The starting design was a 64-residue minibinder whose three helices lay against a ChrR-like cupin domain-containing protein from Bacillales. All structures here were predicted, and every binding outcome was inferred from them rather than measured.

Target: METENKHKLIKWEEMNWEPGIYENTEMSYLYEDEQGRLCFLVKLHPGSFIPMHDHPRREFAYLIKGDLILNENEVMKEGDFLTAGLAESHDVRTENGALLYVFIDYHVIRQRIVEIETTS

Starting design: NEEEEAAILKKVRKALRKLSKKNPHPSIDEAAKLAFKVAKESGYDSPSLRKKVRRLITVFLSMV

This is the structural model for those sequences.
């Protein structure tokens, strides 16, 4: 009887934090399914920098805490929402630290990644 | 085990970070080929590791 339909609640204090790709960043993966939906938190410690990058799938980001500077002069403040897709490149930095929630639907990318995994 | 997995993932993260410095618009193919190459160099393999490497590629291509 362990197979009830049940929502998932992840308490803040129970979140698991892993090193991010970039220096001084951490990730907490909240949800991932077989349809390629991925939800995660990004913690950027003060002085973090994420170099210029593109977004092959549309990304949706909400700034929970702190502030970010995009492309040297565009400020994203606590409570702001950002969405970026293909050819909508930016770099990201923070002086004081930031915490973001991010959602990506990467289904098509997942299929290609799996193909490469099996042929490599 | 978890220690081997963590060490491999650290190497994958480092390789992707280097790629980002070289190419701000890496293709799916370029990022995935590099990540899987680095992950396989250890000889260690598991379903858990493969899933986490795929997730790192996805995040790398899309972050932030």
């Amino acid at each position: 009887m362990e197979t009830e339909n049940k929502h998932k609640l992840i308490k803040w204090e129970e979140m698991n934090w892993e090193p991010g790709i970039y220096e001084n960043t951490e990730m907490s993966y909240l949800y991932e399914d077989e349809q390629g939906r991925l939800c995660f938190l990004v913690k950027l410690h003060p002085g973090s920098f994420i170099p210029m990058h593109d977004h092959p799938r549309r990304e949706f980001a909400y700034l929970i805490k702190g502030d970010l500077i995009l492309n040297e002069n565009e400020v994203m403040k606590e409570g702001d929402f950002l969405t970026a897709g293909l050819a909508e490149s930016h770099d990201v930095r923070t002086e004081n630290g930031a915490l973001l929630y991010v959602f990506i639907d990467y289904h098509v990318i997942r299929q290609r990644i799996v193909e490469i995994e099996t042929t490599s | 085990n978890e220690e081997e997995e963590a060490a491999i993932l650290k190497k994958v993260r480092k390789a992707l970070r280097k790629l980002s410095k070289k190419n701000p618009h890496p293709s799916i193919d370029e990022a995935a080929k590099l990540a899987f190459k680095v992950a396989k160099e250890s000889g260690y393999d598991s379903p858990s590791l493969r899933k986490k490497v795929r997730r790192l590629i996805t995040v790398f291509l899309s972050m932030v």

The binder's first helix rested on the target loop around I21, and its second lay along the target helix spanning I109 to E117. The third reached both regions and ended in a tail that hydrogen-bonded through its backbone to target H53, H55 and H90. A script chose the mutations, building each variant on the best design so far, called the reference.

D29E was predicted to leave binding about where it was. In the second helix, the longer glutamate kept the salt bridge to target R112 and the contact with target I116, so either acid seemed able to span the gap. The starting design remained the reference.

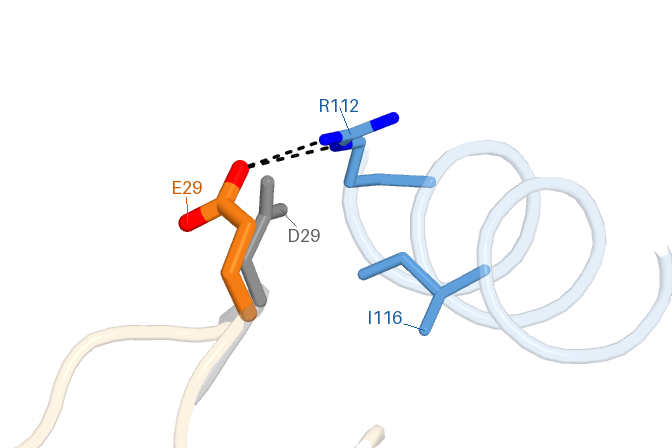
D29E beside target R112 and I116, with the old side chain gray, the new one orange and target residues blue. Throughout, dashed lines are the polar contacts of just the one model drawn; some don't hold up in repeat predictions, and the text doesn't count them.

H25E with V59L amounted to a predicted downgrade and was dropped. The loop glutamate hydrogen-bonded to target S89 but brought its negative charge near target D54. In the third helix, L59 exchanged target Y29 for F40, while binder M63 lost target V42. Either repulsion or disturbed packing could have been responsible.

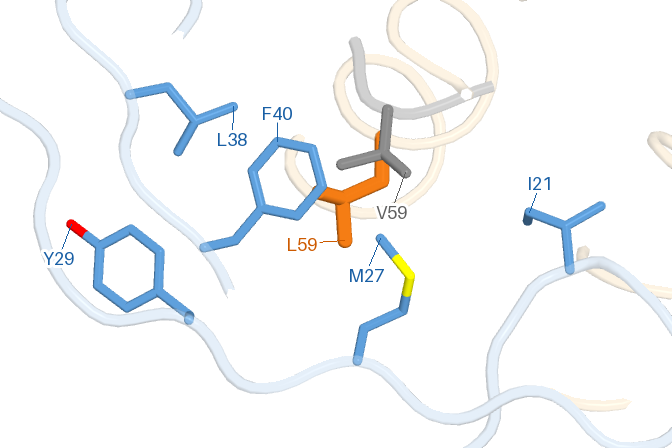
V59L among target I21, M27, Y29, L38 and F40.

For the P24A and F60I variant, modelled binding was essentially unchanged, and the reference stood. Alanine loosened the loop's contact with target M52, while I60 in the third helix touched target Y22 as well as I21. Binder V59 and S62 lost some packing, so gains and losses may have balanced.

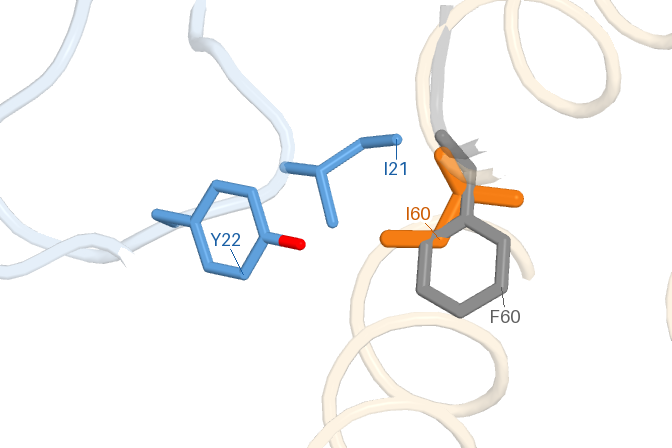
F60I beside target I21 and Y22.

With V59W and M63Q in place, the reference remained the better predicted binder. Tryptophan kept target M27 but lost Y29. In the tail, glutamine hydrogen-bonded to target Y22 but gave up methionine's packing against target M27 and V42. A polar amide may have suited this greasy patch poorly, though the bulky tryptophan could equally have been at fault.

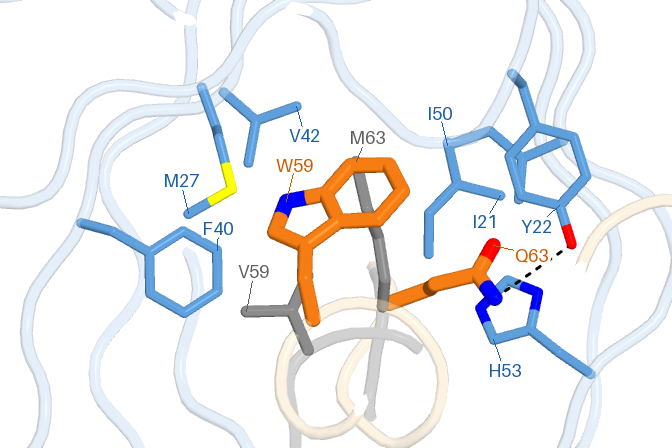
M63Q and V59W among target Y22, M27, F40, V42, I50 and H53.

K40R with K52R improved predicted binding, and both were carried forward. R40, in the second helix, extended the hydrogen bonding at target S120 and reached the backbone of target E117. In the third helix, K52 had lacked a steady partner, whereas R52 formed a salt bridge with target E18. Arginine's reach and broad charged head plausibly helped at either site.

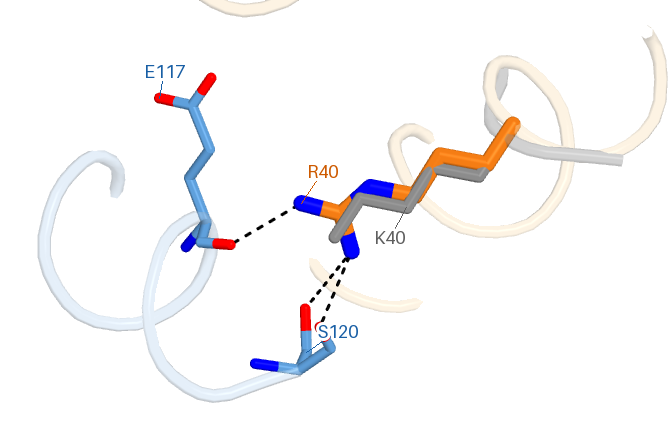
K40R beside target E117 and S120.

R13N registered as a computed downgrade and was set aside. In the first helix, arginine had lain across target P19, G20 and I21. The shorter asparagine hydrogen-bonded to the target G20 backbone but no longer covered P19, suggesting that the new bond did not repay the lost packing.

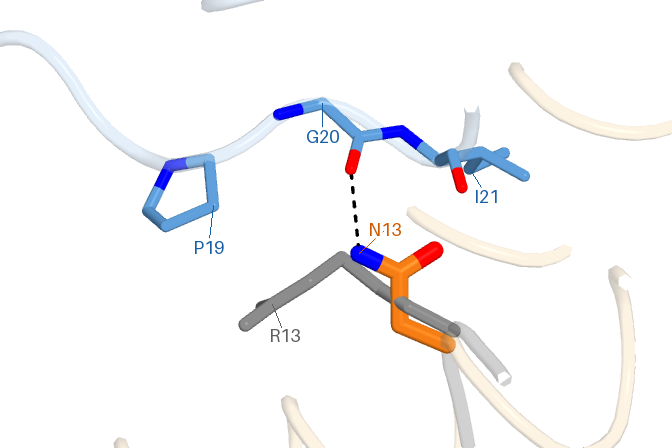
R13N against target P19, G20 and I21.

For R40K with S62F, the interface was predicted to bind about as before, so neither was adopted. Lysine gave up arginine's additional hydrogen bonds. In the tail, where serine had only grazed the surface, phenylalanine lay against target P56, R57, I104, Y106 and I109. Either that packing offset a loss, or neither mutation mattered much.

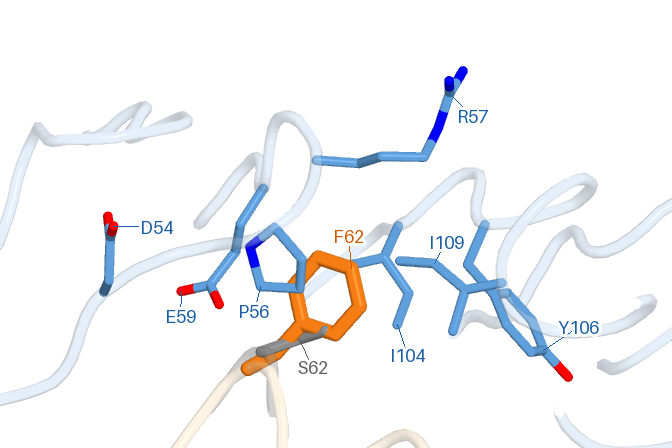
S62F among target P56, R57, I104, Y106 and I109.

Introducing R13L and R55K left the reference by far the better predicted binder. L13 held target I21 but lost P19 and G20. In the third helix, R55 had bridged target E18 and E32, whereas lysine bridged only E32 and also lost target L38. Both losses may have contributed.

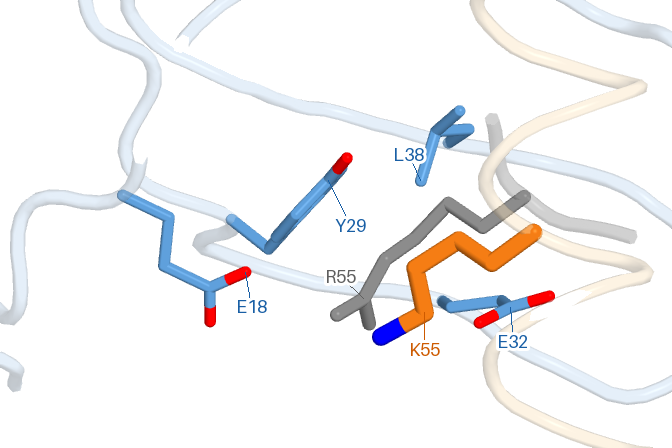
R55K among target E18, Y29, E32 and L38.

K33T with F60Y did not appreciably move predicted binding and was not kept. Position 33, in the second helix, still only brushed target I116. Tyrosine met target I21 as phenylalanine had, with no evident role for its hydroxyl.

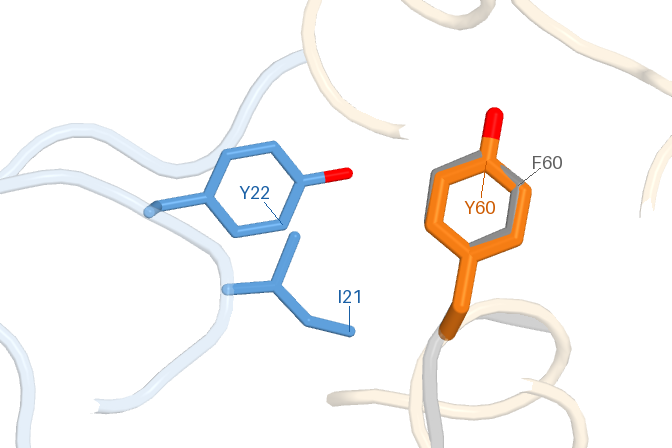
F60Y beside target I21 and Y22.

R13I with I28V proved neutral in the predictions, leaving the reference in place. In the second helix, valine preserved the contacts with target I109 and R112. I13 retained target P19 and I21. Since asparagine and leucine had both lost target P19, covering that proline may have mattered more than carrying a charge.

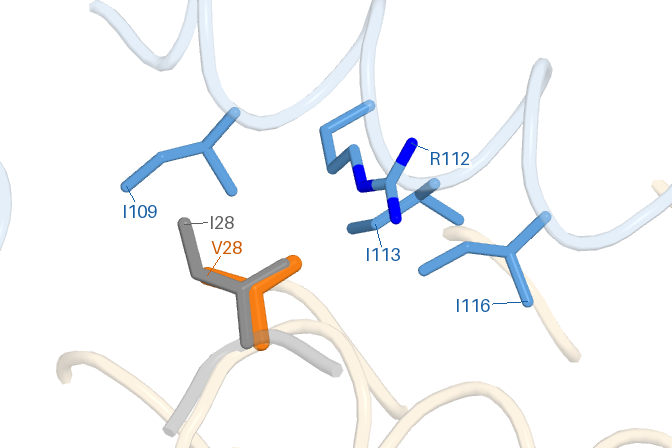
I28V facing target I109, R112, I113 and I116.

For the R54Y and F60M variant, modelled binding was far worse, and the pair was discarded. M60 still touched target I21. Y54, in the third helix, spread over target R110, I113, V114 and E117, but replaced the salt bridge to E117 with a hydrogen bond. Binder R55 also lost its bridge to target E18. Broader packing apparently could not replace charge pairing, although the methionine's share was not isolated.

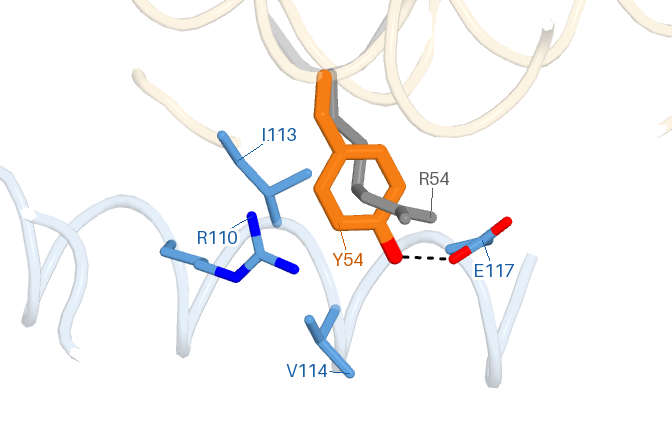
R54Y against target R110, I113, V114 and E117.

Once P24A and I28T were made, the reference was roughly matched in predicted binding and was retained. Alanine, like proline, only skimmed target M52 and H53. The smaller, more polar T28 kept target R112 and released I109 at no apparent cost.

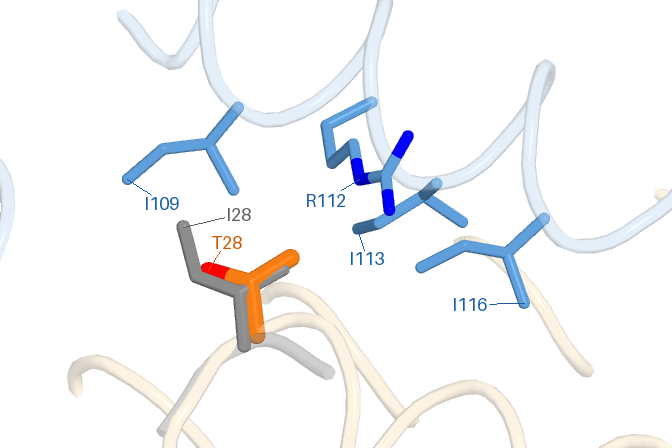
I28T facing target I109, R112, I113 and I116.

P24A alone made little difference to predicted binding and was not carried forward. Contact with target M52 and H53 stayed marginal, suggesting that the interface did not depend on this loop's proline ring.

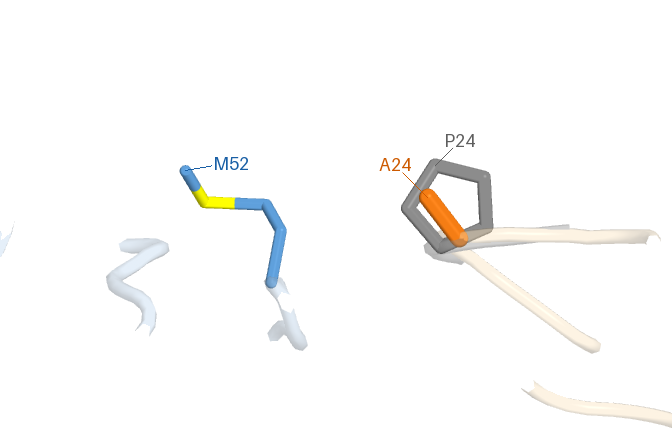
P24A near target M52.

P24M with S62Y came out as neutral for computed binding, and the reference held. Methionine settled against target M52, and tyrosine covered target P56, R57, E59, I104, Y106 and I109, where the old residues had made only glancing contact. Binder M63 lost target M27, but the contacts did not clearly explain why so much added packing brought nothing.

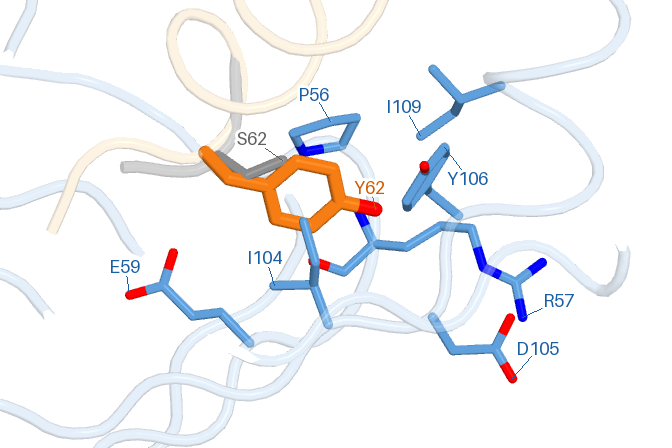
S62Y among target P56, R57, E59, I104, Y106 and I109.

For R17K with D29L, the modelled interface bound much the same, and neither was kept. In the first helix, K17 traded a hydrogen bond to the target I21 backbone for a salt bridge with target E23. L29 kept target I116 but could not pair with target R112. The new bridge may have compensated for the old.

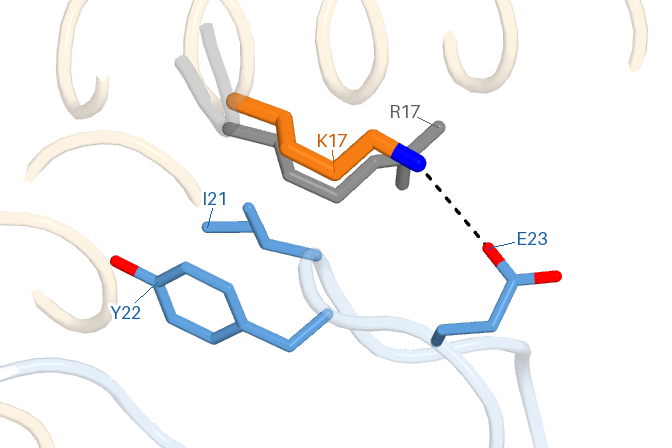
R17K beside target I21, Y22 and E23.

With I28T and T58V installed, the variant about equalled the reference in predicted binding and did not replace it. T28 shifted from target I109 and R112 to I113. In the third helix, valine met target Y106 just as the similarly shaped threonine had, so the hydroxyl seemed dispensable.

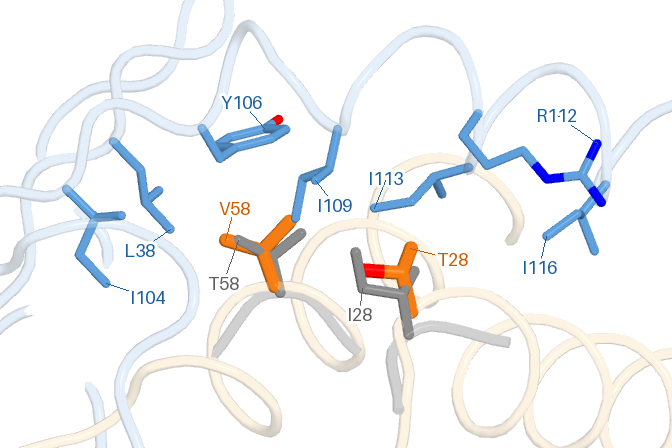
I28T and T58V near target Y106, I109, R112 and I113.

T58E strengthened predicted binding and became the new reference. Glutamate kept target Y106 and reached target R110, adding both packing and a salt bridge, while binder S62 gained hydrogen bonds to target R57 and Y106. These gains apparently outweighed the nearby negative charge of target E32 and some lost packing by binder V59 and M63.

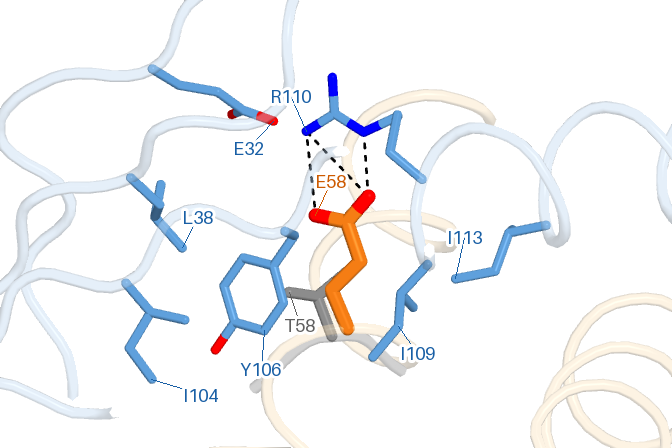
T58E among target E32, Y106, R110 and I113.

K33R with E58M was a predicted upgrade, and both entered the reference. R33 rested on target I116, which lysine had only brushed, despite approaching the positive target R112. M58 surrendered the salt bridge but escaped the like charge of target E32. It kept target Y106 and R110, added target I113 and hydrogen-bonded through its backbone to Y106. Length and packing may thus have counted for more than charge at position 58, though R33 could have shared the credit.

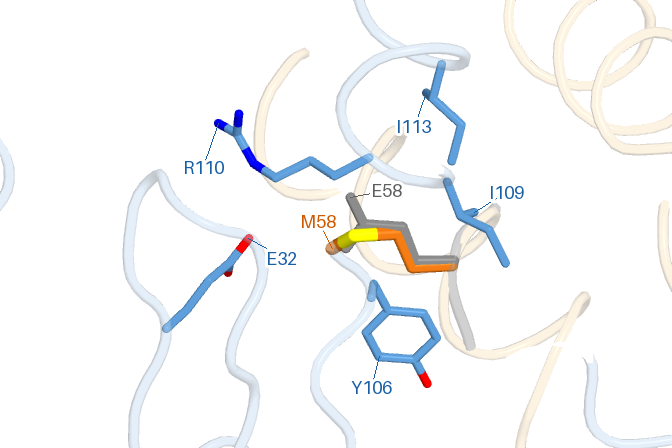
E58M among target E32, Y106, I109, R110 and I113.

For I28T alone, predicted binding was about the same, and isoleucine stayed. Threonine kept target R112 but lost I109, and binder M58 lost target I113. New packing by binder R50 on target E117 and by binder S62 on target P56 may have made up the difference.

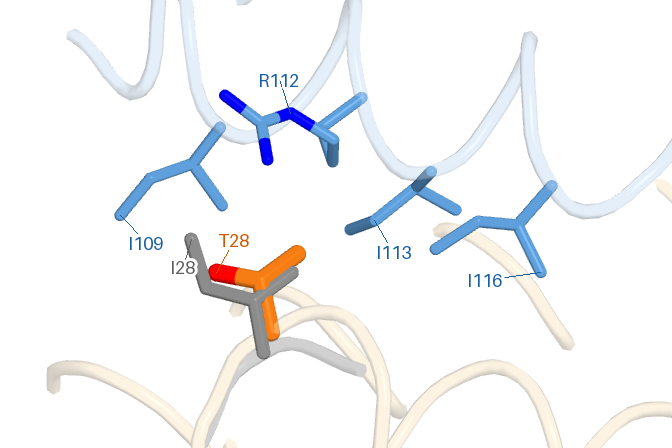
I28T beside target I109, R112, I113 and I116.

The best design overall carried K33R, K40R, K52R and T58M. It was predicted to bind far better than the start, and its interface was modelled with confidence.

Final design: NEEEEAAILKKVRKALRKLSKKNPHPSIDEAARLAFKVARESGYDSPSLRKRVRRLIMVFLSMV

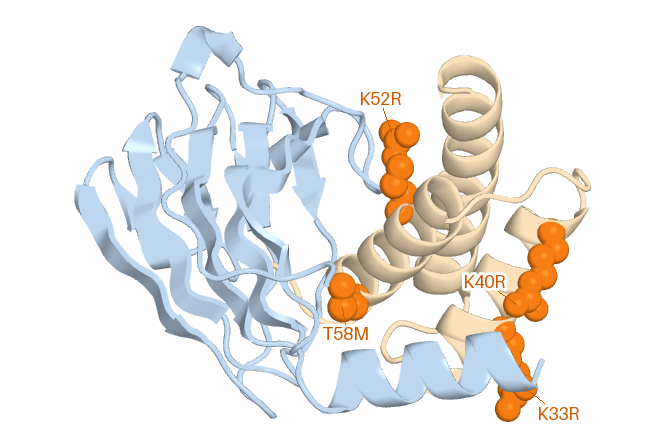
The final complex, with the target pale blue, the binder pale orange and side chains that differ from the start shown as orange spheres.

The predictions favored arginines facing the target's acidic groups: binder R52 and R55 at target E18, R55 also at target E32, and binder R54 at target E117, with binder R40 hydrogen-bonding to the nearby backbone. Because these positions were changed alongside others, their individual importance remained an inference. The predictions also favored a long side chain at binder position 58, reaching target Y106 and R110, and one at position 13 that covered target P19, as arginine and isoleucine did. Nonpolar residues completed the interface, with binder L16, L56 and F60 around target I21, binder A32, F36 and I57 along the target helix, and binder V59 and M63 against its strands.

Binder positions 24, 28, 29 and 62 tolerated the substitutions tried, and variants with an aromatic ring at 62 showed no predicted gain. The modelled losses argued against asparagine at 13 and, less certainly because the mutations came in pairs, against leucine at 13, replacing R54 or R55, enlarging V59, making M63 polar, or placing an acid beside target D54.